# Mutations in a minibinder against a Pseudovibrio thioesterase domain

The target is a thioesterase domain-containing protein from Pseudovibrio exalbescens, and the binder is a 63-residue miniprotein.

Target sequence: MTFLPYEMEPNSNHQHCVVCSPTAPGSLALVFTAHPDGSVTTDFFPDEAVQGYTGQVHGGIIASLLDAAMTHVLFQRGVEAVTAELKVRYVKPVQLKNSLRVAAWEPETSRRIFELYGEIRQAGKVVAWAEGKFMKRPAARP

Starting binder: DKDYVKFRFGGSTYTLKIGPDGRLVVFRKAKDEPIPRPVPVESMSPDLKKAVYENLAEWLAQQ

The two are predicted to dock like this:
């Protein structure tokens, strides 16, 4: 069943991520699902731990969710990259206590800069979207 | 390096690529959309499917 969605394992160089680490203190511990088309998704139920203004998710958390999703698109195809630019559009206030769906994808591949897109939906409506530019992570020195 | 092909249809820009599972993946960016989004092939009109497969065939013939 090579064409079914699957839950991604943590990347070995990303095991302490504040979004996806299963063990790091304070991590959201989100698990990303890789899809056959190369996209990734995750569901998240925000509570007061990620609050900005009363009842609303912090804008920095929203950006972190979108960045992590895009990074996981690249992990899916064996690329470790660093964020060079992240442009986030906050479309609607994002409510606590209501599930979010985060999704990301890569329509076009370039040689040096990876361009990715993502969005967050709540109750079926787009509440935020992003464009990201990523560069391949330098190899560690021996 | 051309891992994708783009074309216009009905006022939108479409991007075609072959996904990691070897299947066709289609993205659409309409004039009023801020970002390109995936479009399931099964949701497409017959005219759009025809345009998609014609562009795919041309692209693959040139590879």
């Amino acid at each position: 069943m090579t064409f079914l969605p699957y839950e991604m394992e943590p990347n070995s160089n990303h095991q302490h991520c504040v979004v996806c680490s299963p063990t790091a203190p304070g991590s959201l511990a989100l698990v990303f699902t890789a899809h056959p088309d190369g996209s990734v998704t995750t569901d998240f139920f925000p509570d007061e731990a990620v609050q900005g203004y009363t009842g609303q998710v912090h804008g920095g958390i929203i950006a972190s969710l979108l960045d992590a999703a895009m990074t996981h698109v690249l992990f899916q195809r064996g690329v470790e990259a660093v964020t060079a630019e992240l442009k986030v559009r906050y479309v609607k206030p994002v409510q606590l206590k209501n599930s979010l769906r985060v999704a990301a994808w890569e329509p076009e591949t370039s040689r040096r800069i990876f361009e990715l897109y993502g969005e967050i939906r709540q109750a079926g409506k787009v509440v935020a979207w992003a464009e990201g530019k990523f560069m391949k992570r330098p190899a560690a020195r021996p | 390096d051309k891992d994708y092909v783009k074309f216009r249809f009905g006022g939108s820009t479409y991007t075609l690529k072959i996904g990691p599972d070897g299947r066709l993946v289609v993205f659409r960016k309409a004039k009023d959309e801020p970002i390109p989004r995936p479009v399931p092939v099964e949701s497409m009109s017959p005219d759009l499917k025809k345009a998609v497969y014609e562009n795919l065939a041309e692209w693959l013939a040139q590879q």

The site spans a strand surface bearing the target's Trp105, Tyr117, Glu119 and Trp129, the loop from Glu106 to Arg111, and a patch around Phe3, Pro36 and Asp37. All structures and binding effects are computed rather than measured, and may be mistaken. Each trial is compared with the parent, the best design up to that point.

## The binder's long loop and adjoining strands

Trial 1 combines T15I and I35T. Once both are made, the binder is predicted to grip the target far more loosely than the parent does. The binder's Thr15 only grazes the target, whereas its Ile35 rests against target Tyr117 and Trp129. The variant has no reliable pose. A smaller, polar threonine may suit those rings poorly, but neither mutation is isolated.

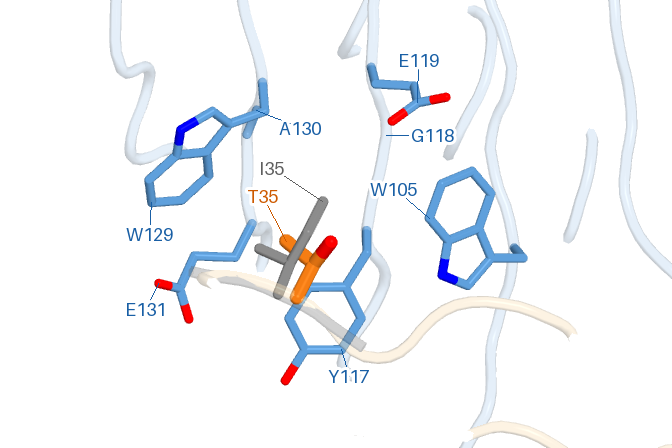
I35T near target Tyr117 and Trp129, with the old side chain in gray, the new one in orange and target residues in blue. Each close-up shows one of several predicted models, with close polar atoms joined by dashes; some don't hold up in repeat predictions, and the text doesn't count them.

For the K17E and P38F variant in trial 2, the interface is predicted to bind much worse. In the parent, Lys17 hydrogen-bonds to the backbone of target Glu106, and Pro38 lies against target Trp105. No dependable complex emerges. Glutamate cannot donate that bond and brings negative charge to an acidic loop, although the bulky phenylalanine could also be responsible.

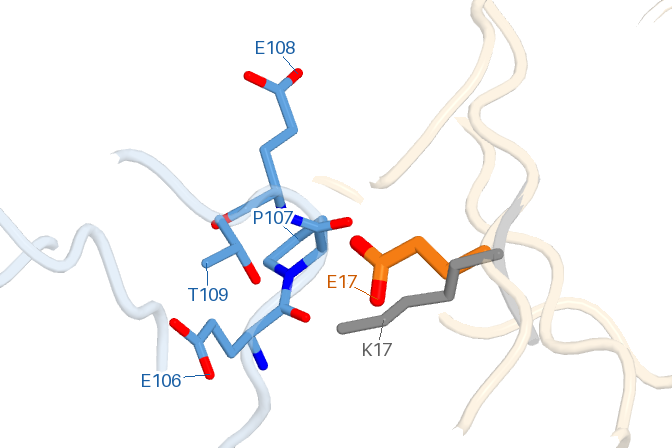
K17E near target Glu106 and Pro107, with the variant laid onto the parent's pose.

In trial 3, I35L lowers predicted affinity. Leucine keeps the contacts with target Tyr117 and Trp129 and also reaches Trp105, so the loss is not one of missing partners. Isoleucine's branching close to the backbone may fit the surface or support the loop better.

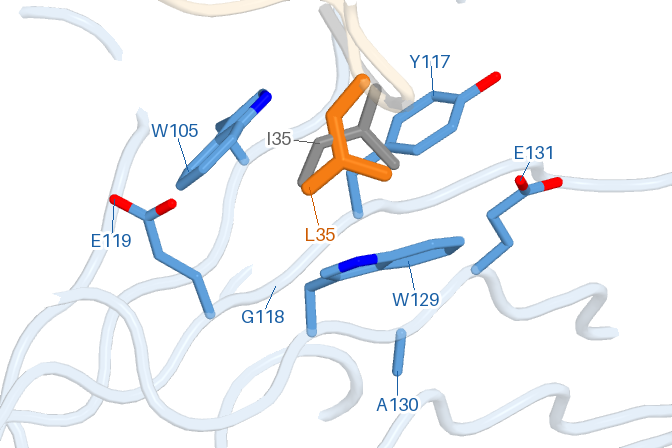
I35L among target Trp105, Tyr117 and Trp129.

With V25K and P36Y in trial 4, the binder is expected to hold on far more loosely. The parent's Val25 touches target Asp37, while its Pro36 sits against target Pro107 and Tyr117 and makes a backbone hydrogen bond to Trp105. The variant cannot be placed with confidence, and either larger side chain might disturb the fit.

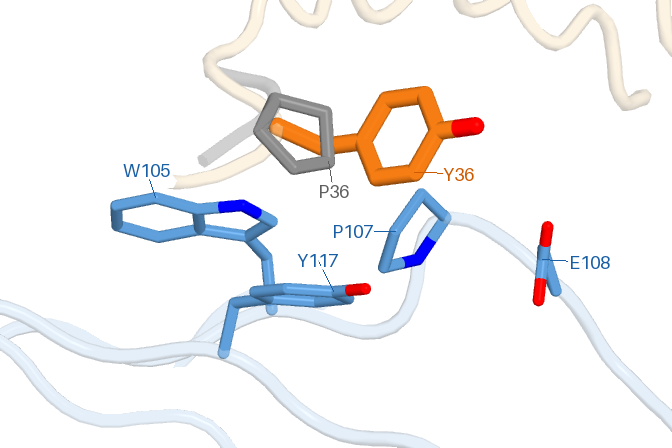
P36Y near target Trp105, Pro107 and Tyr117.

Trial 5 tests P36Q alone, and the interface is predicted to bind worse. Again the pose is uncertain. Proline's compact ring probably both fits between target Pro107 and Tyr117 and holds the backbone ready to bond with Trp105, roles that a flexible, polar glutamine would fill poorly.

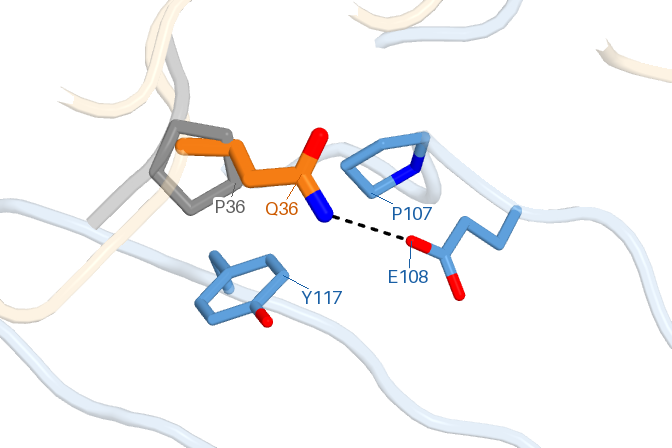
P36Q beside target Pro107 and Tyr117.

## The interface near target Phe3, Trp105 and Glu108

Together, D21A and R37Y raise predicted affinity in trial 6. The binder's Arg37 forms a salt bridge with target Glu119 but lies near the like-charged Arg121. Tyrosine removes that repulsion, keeps the Trp105 contact, and both touches and hydrogen-bonds to Glu119. Ala21 retains the aspartate's contacts with target Phe3 and Pro36 without placing a charge against them. Either change could explain the gain, and both are carried forward.

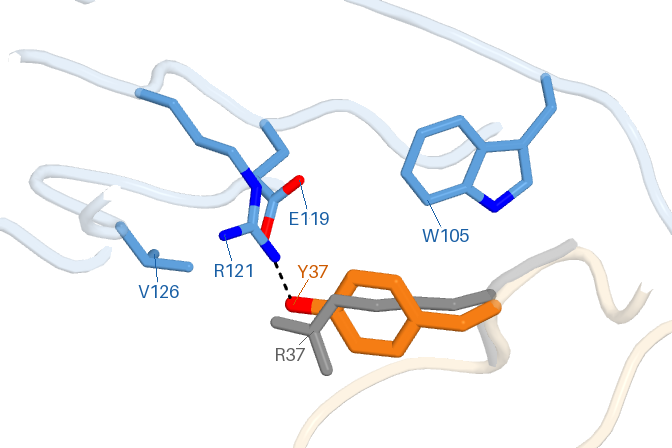
R37Y near target Trp105, Glu119 and Arg121.

After Y4T and P36R in trial 7, the modelled grip is far looser. The parent's Tyr4 lies against target Glu108 and hydrogen-bonds to it, a reach threonine probably lacks. Arginine replaces the rigid proline with a long, charged chain. With no trustworthy pose, their effects cannot be separated.

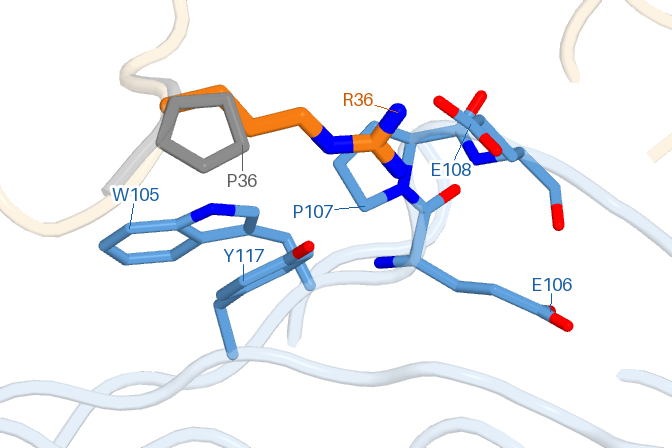
P36R near target Pro107 and Tyr117, with the variant overlaid on the parent's pose.

For the I35F and P38F variant in trial 8, computed binding is much worse. Phe35 touches target Trp105, Tyr117 and Trp129, but Phe38 meets target Asp37 instead of Trp105. The binder's Pro20 also loses target Pro36 and Asp37. The two added rings may shift how the binder sits.

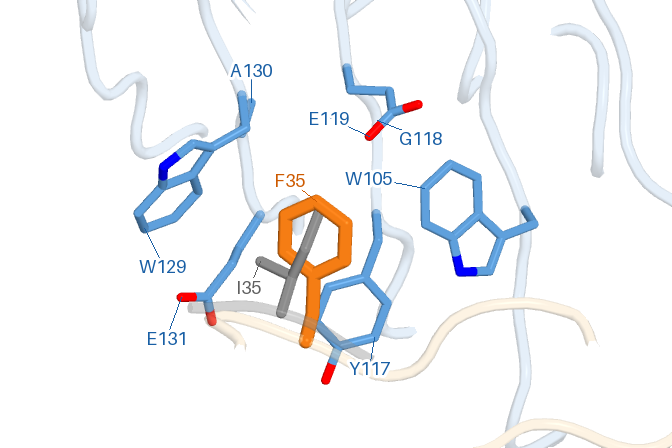
I35F against target Trp105, Tyr117 and Trp129.

In trial 9, A21M reduces predicted affinity. Methionine still touches target Phe3 and Pro36, but the neighbouring binder Pro20 loses target Pro36 and Asp37, and binder Lys6 no longer packs against target Glu108. The longer side chain seems to prop the binder away from the surface.

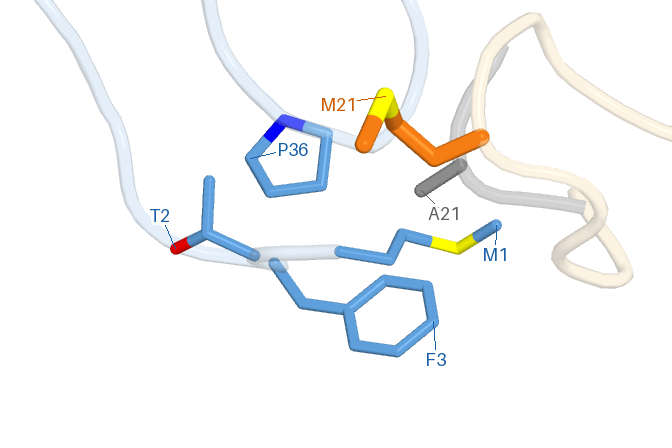
A21M beside target Phe3 and Pro36.

Once F27V is made in trial 10, the binder is predicted to grip far more loosely. Its Phe27 spans target Trp105 and Pro107, whereas valine reaches only Pro107. Binder Lys17 also loses a hydrogen bond to target Thr109. New contacts elsewhere, including Ile35 with target Trp105, apparently cannot replace the aromatic packing.

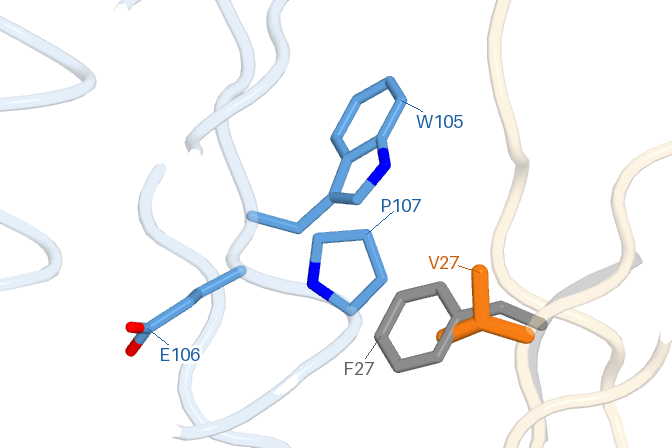
F27V near target Trp105 and Pro107.

The Y37E variant of trial 11 is expected to bind much worse. It yields no credible pose. Glutamate gives up the ring that lies on target Trp105 and would bring a negative charge next to Glu119, in place of a hydrogen bond donor.

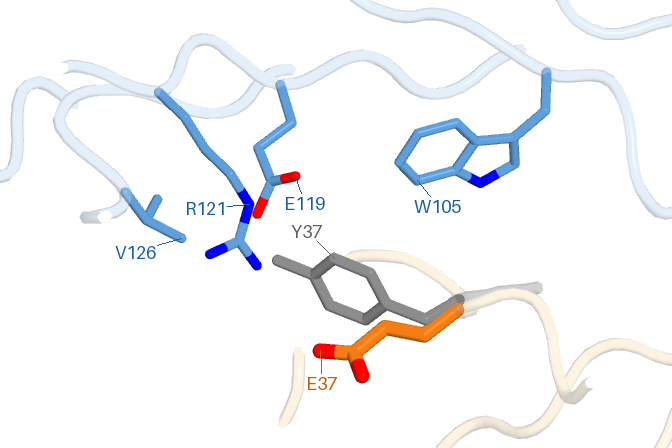
Y37E near target Trp105 and Glu119, with the variant superimposed on the parent's pose.

## The binder's N-terminus, third strand and long loop

In trial 12, D1R and V5T increase predicted affinity. The contacts do not clearly explain this. Position 5 makes no lasting target contact as either residue, and Arg1 puts a like charge near target Arg111, which Asp1 only brushed. The binder's Asp3 does gain a salt bridge with Arg111, which may contribute. Both mutations join the parent.

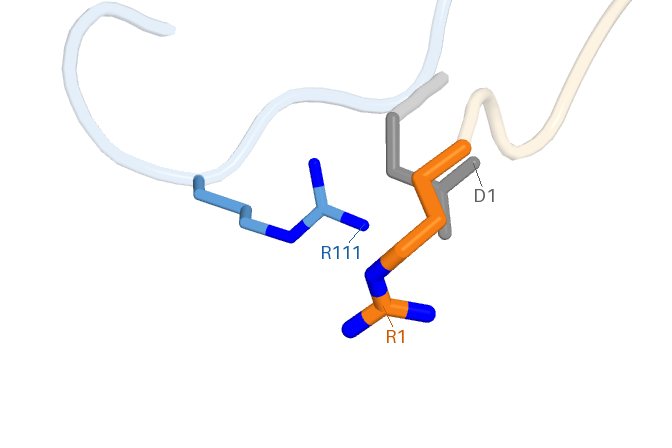
D1R near target Arg111.

With P36M in trial 13, the predicted grip is far looser. No pose is well defined. Methionine is nonpolar yet fails to stand in for proline against target Pro107 and Tyr117, suggesting that ring shape and backbone restraint matter more than hydrophobicity alone.

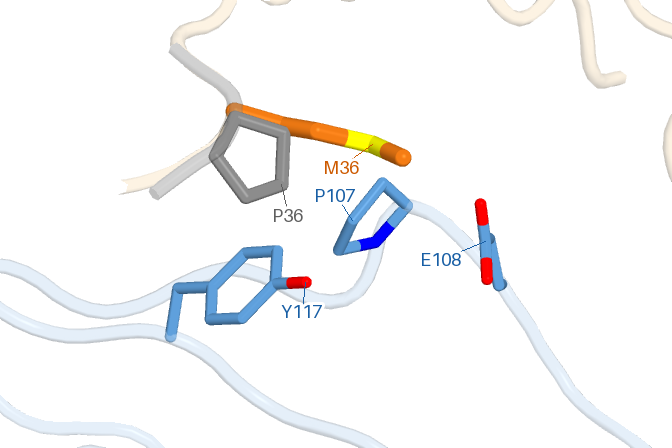
P36M beside target Pro107 and Tyr117.

For the L24V variant in trial 14, the interface is predicted to bind better. Neither residue touches the target consistently, so the contacts offer no explanation. Valine favours strands and might steady the one carrying binder Val25 and Phe27. The mutation is kept.

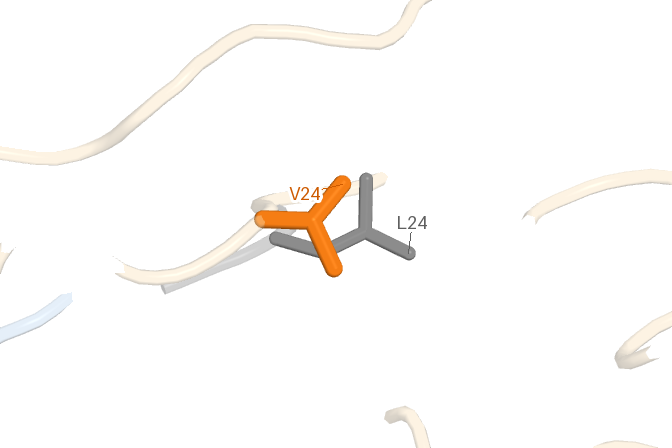
L24V, with no target residue close enough to be drawn.

V25R and Y37H sharply lower predicted affinity in trial 15. Arg25 adds a hydrogen bond to the backbone of target Asp37. His37 keeps the Trp105 contact and the bond to target Glu119 but no longer packs against the latter. Elsewhere, binder Asp3 loses its salt bridge and Tyr4 its hydrogen bond, while Lys17 pairs with target Glu106 but nears target Arg77. The new polar contacts appear not to offset the losses.

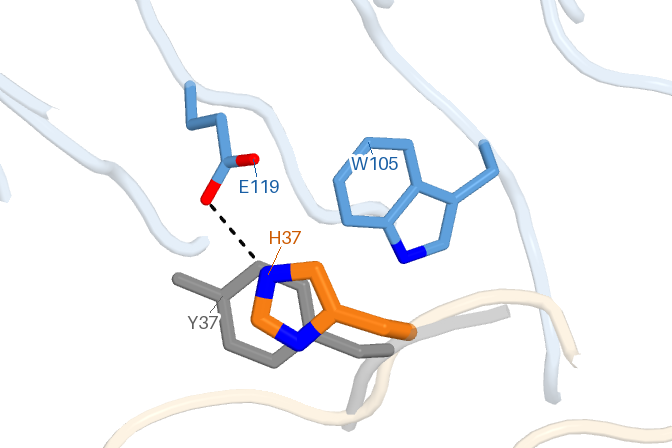
Y37H near target Trp105 and Glu119.

## The target's aromatic surface and the Phe3 patch

Once I35W is made in trial 16, the binder is expected to grip far more loosely. Its placement becomes uncertain. Tryptophan is probably too bulky for the space that isoleucine occupies against target Tyr117 and Trp129.

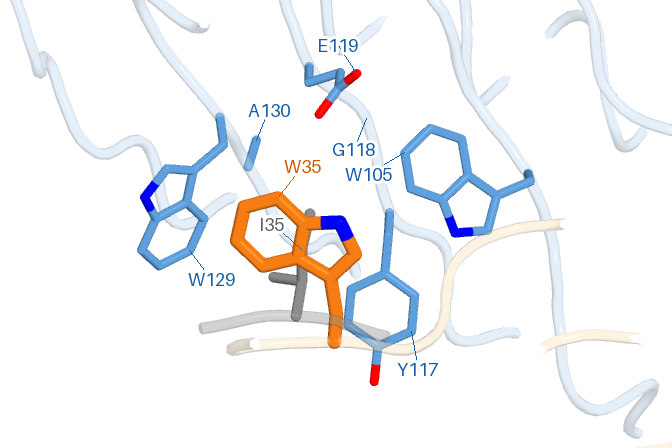
I35W near target Tyr117 and Trp129.

For the D3K and I35V variant in trial 17, modelled binding is much worse. Lys3 still touches target Thr109 but replaces the salt bridge to Arg111 with a like-charge pairing. Val35 keeps target Tyr117 and Trp129 as partners, with one carbon fewer to cover them. Either change may be costly.

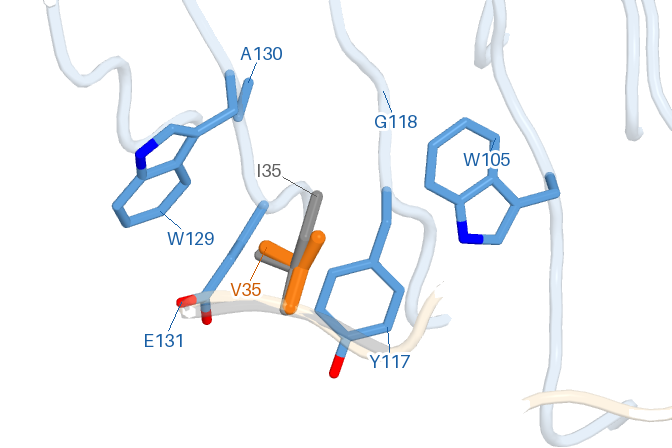
I35V against target Tyr117 and Trp129.

In trial 18, P20Q lowers predicted affinity. The binder's Pro20 nestles against target Pro36, Asp37 and Gly38, while glutamine only skims target Pro36 and Gln76. Binder Ala21 also loses target Pro36, although Arg23 gains it. Proline likely keeps this turn shaped for close contact.

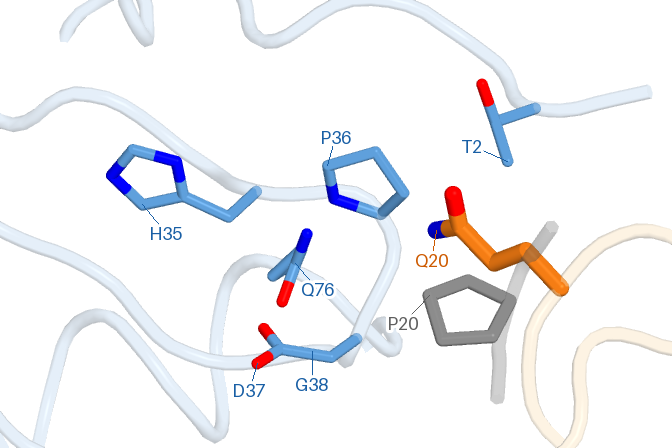
P20Q near target Pro36, Asp37, Gly38 and Gln76.

With A21V and F27A in trial 19, the predicted grip is far looser. Val21 retains target Phe3 and Pro36 but loses the backbone hydrogen bond that Ala21 makes to the latter. Ala27 keeps target Pro107 and loses Trp105, as valine did. That echoes trial 10, though the effect of A21V is not isolated.

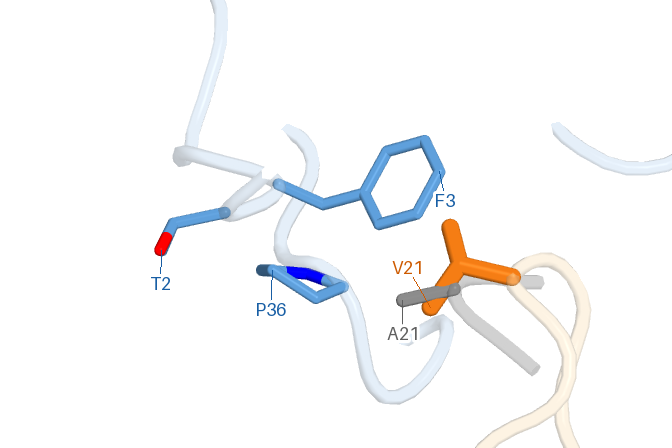
A21V beside target Phe3 and Pro36.

## What the target wants from a binder

The best design comes from trial 14 and carries D1R, V5T, D21A, L24V and R37Y. It has a confidently modelled interface and is predicted to bind far better than the starting binder.

Final binder: RKDYTKFRFGGSTYTLKIGPAGRVVVFRKAKDEPIPYPVPVESMSPDLKKAVYENLAEWLAQQ

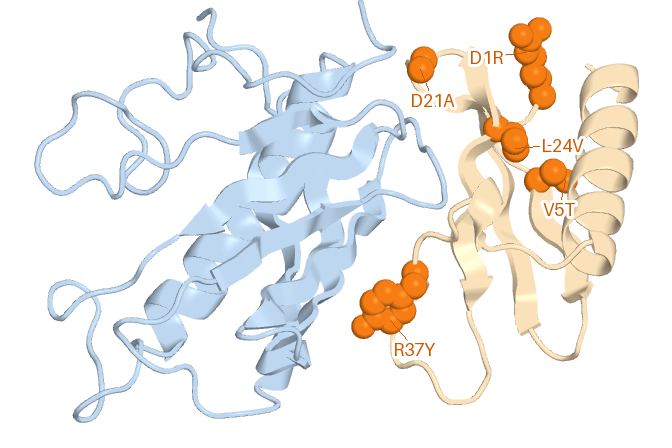
The final complex, with the target in pale blue, the binder in pale orange and side chains that differ from the start as orange spheres.

The predictions favor closely fitted packing on the target's aromatic surface. This comes from the binder's Phe27 against Trp105 and Pro107, Ile35 against Tyr117 and Trp129, and Pro36 against Pro107 and Tyr117. At binder position 37, they favor a tyrosine that covers target Trp105 and hydrogen-bonds to Glu119. Near target Phe3 and Pro36, they favor a compact turn, with proline at binder position 20 and alanine at 21.

The best design also pairs binder Asp3 with target Arg111, Tyr4 and Lys6 with Glu108, and Lys17 with the Glu106 backbone and Thr109, although no single mutation tests these. Away from the contacts, valine is favored over leucine at binder position 24.

The predictions argue against shrinking the binder's Phe27, replacing its Pro20 or Pro36, enlarging or reshaping Ile35, placing a long side chain at position 21, or putting an acid at position 37. Added contacts do not by themselves improve predicted binding when the existing fit is disturbed.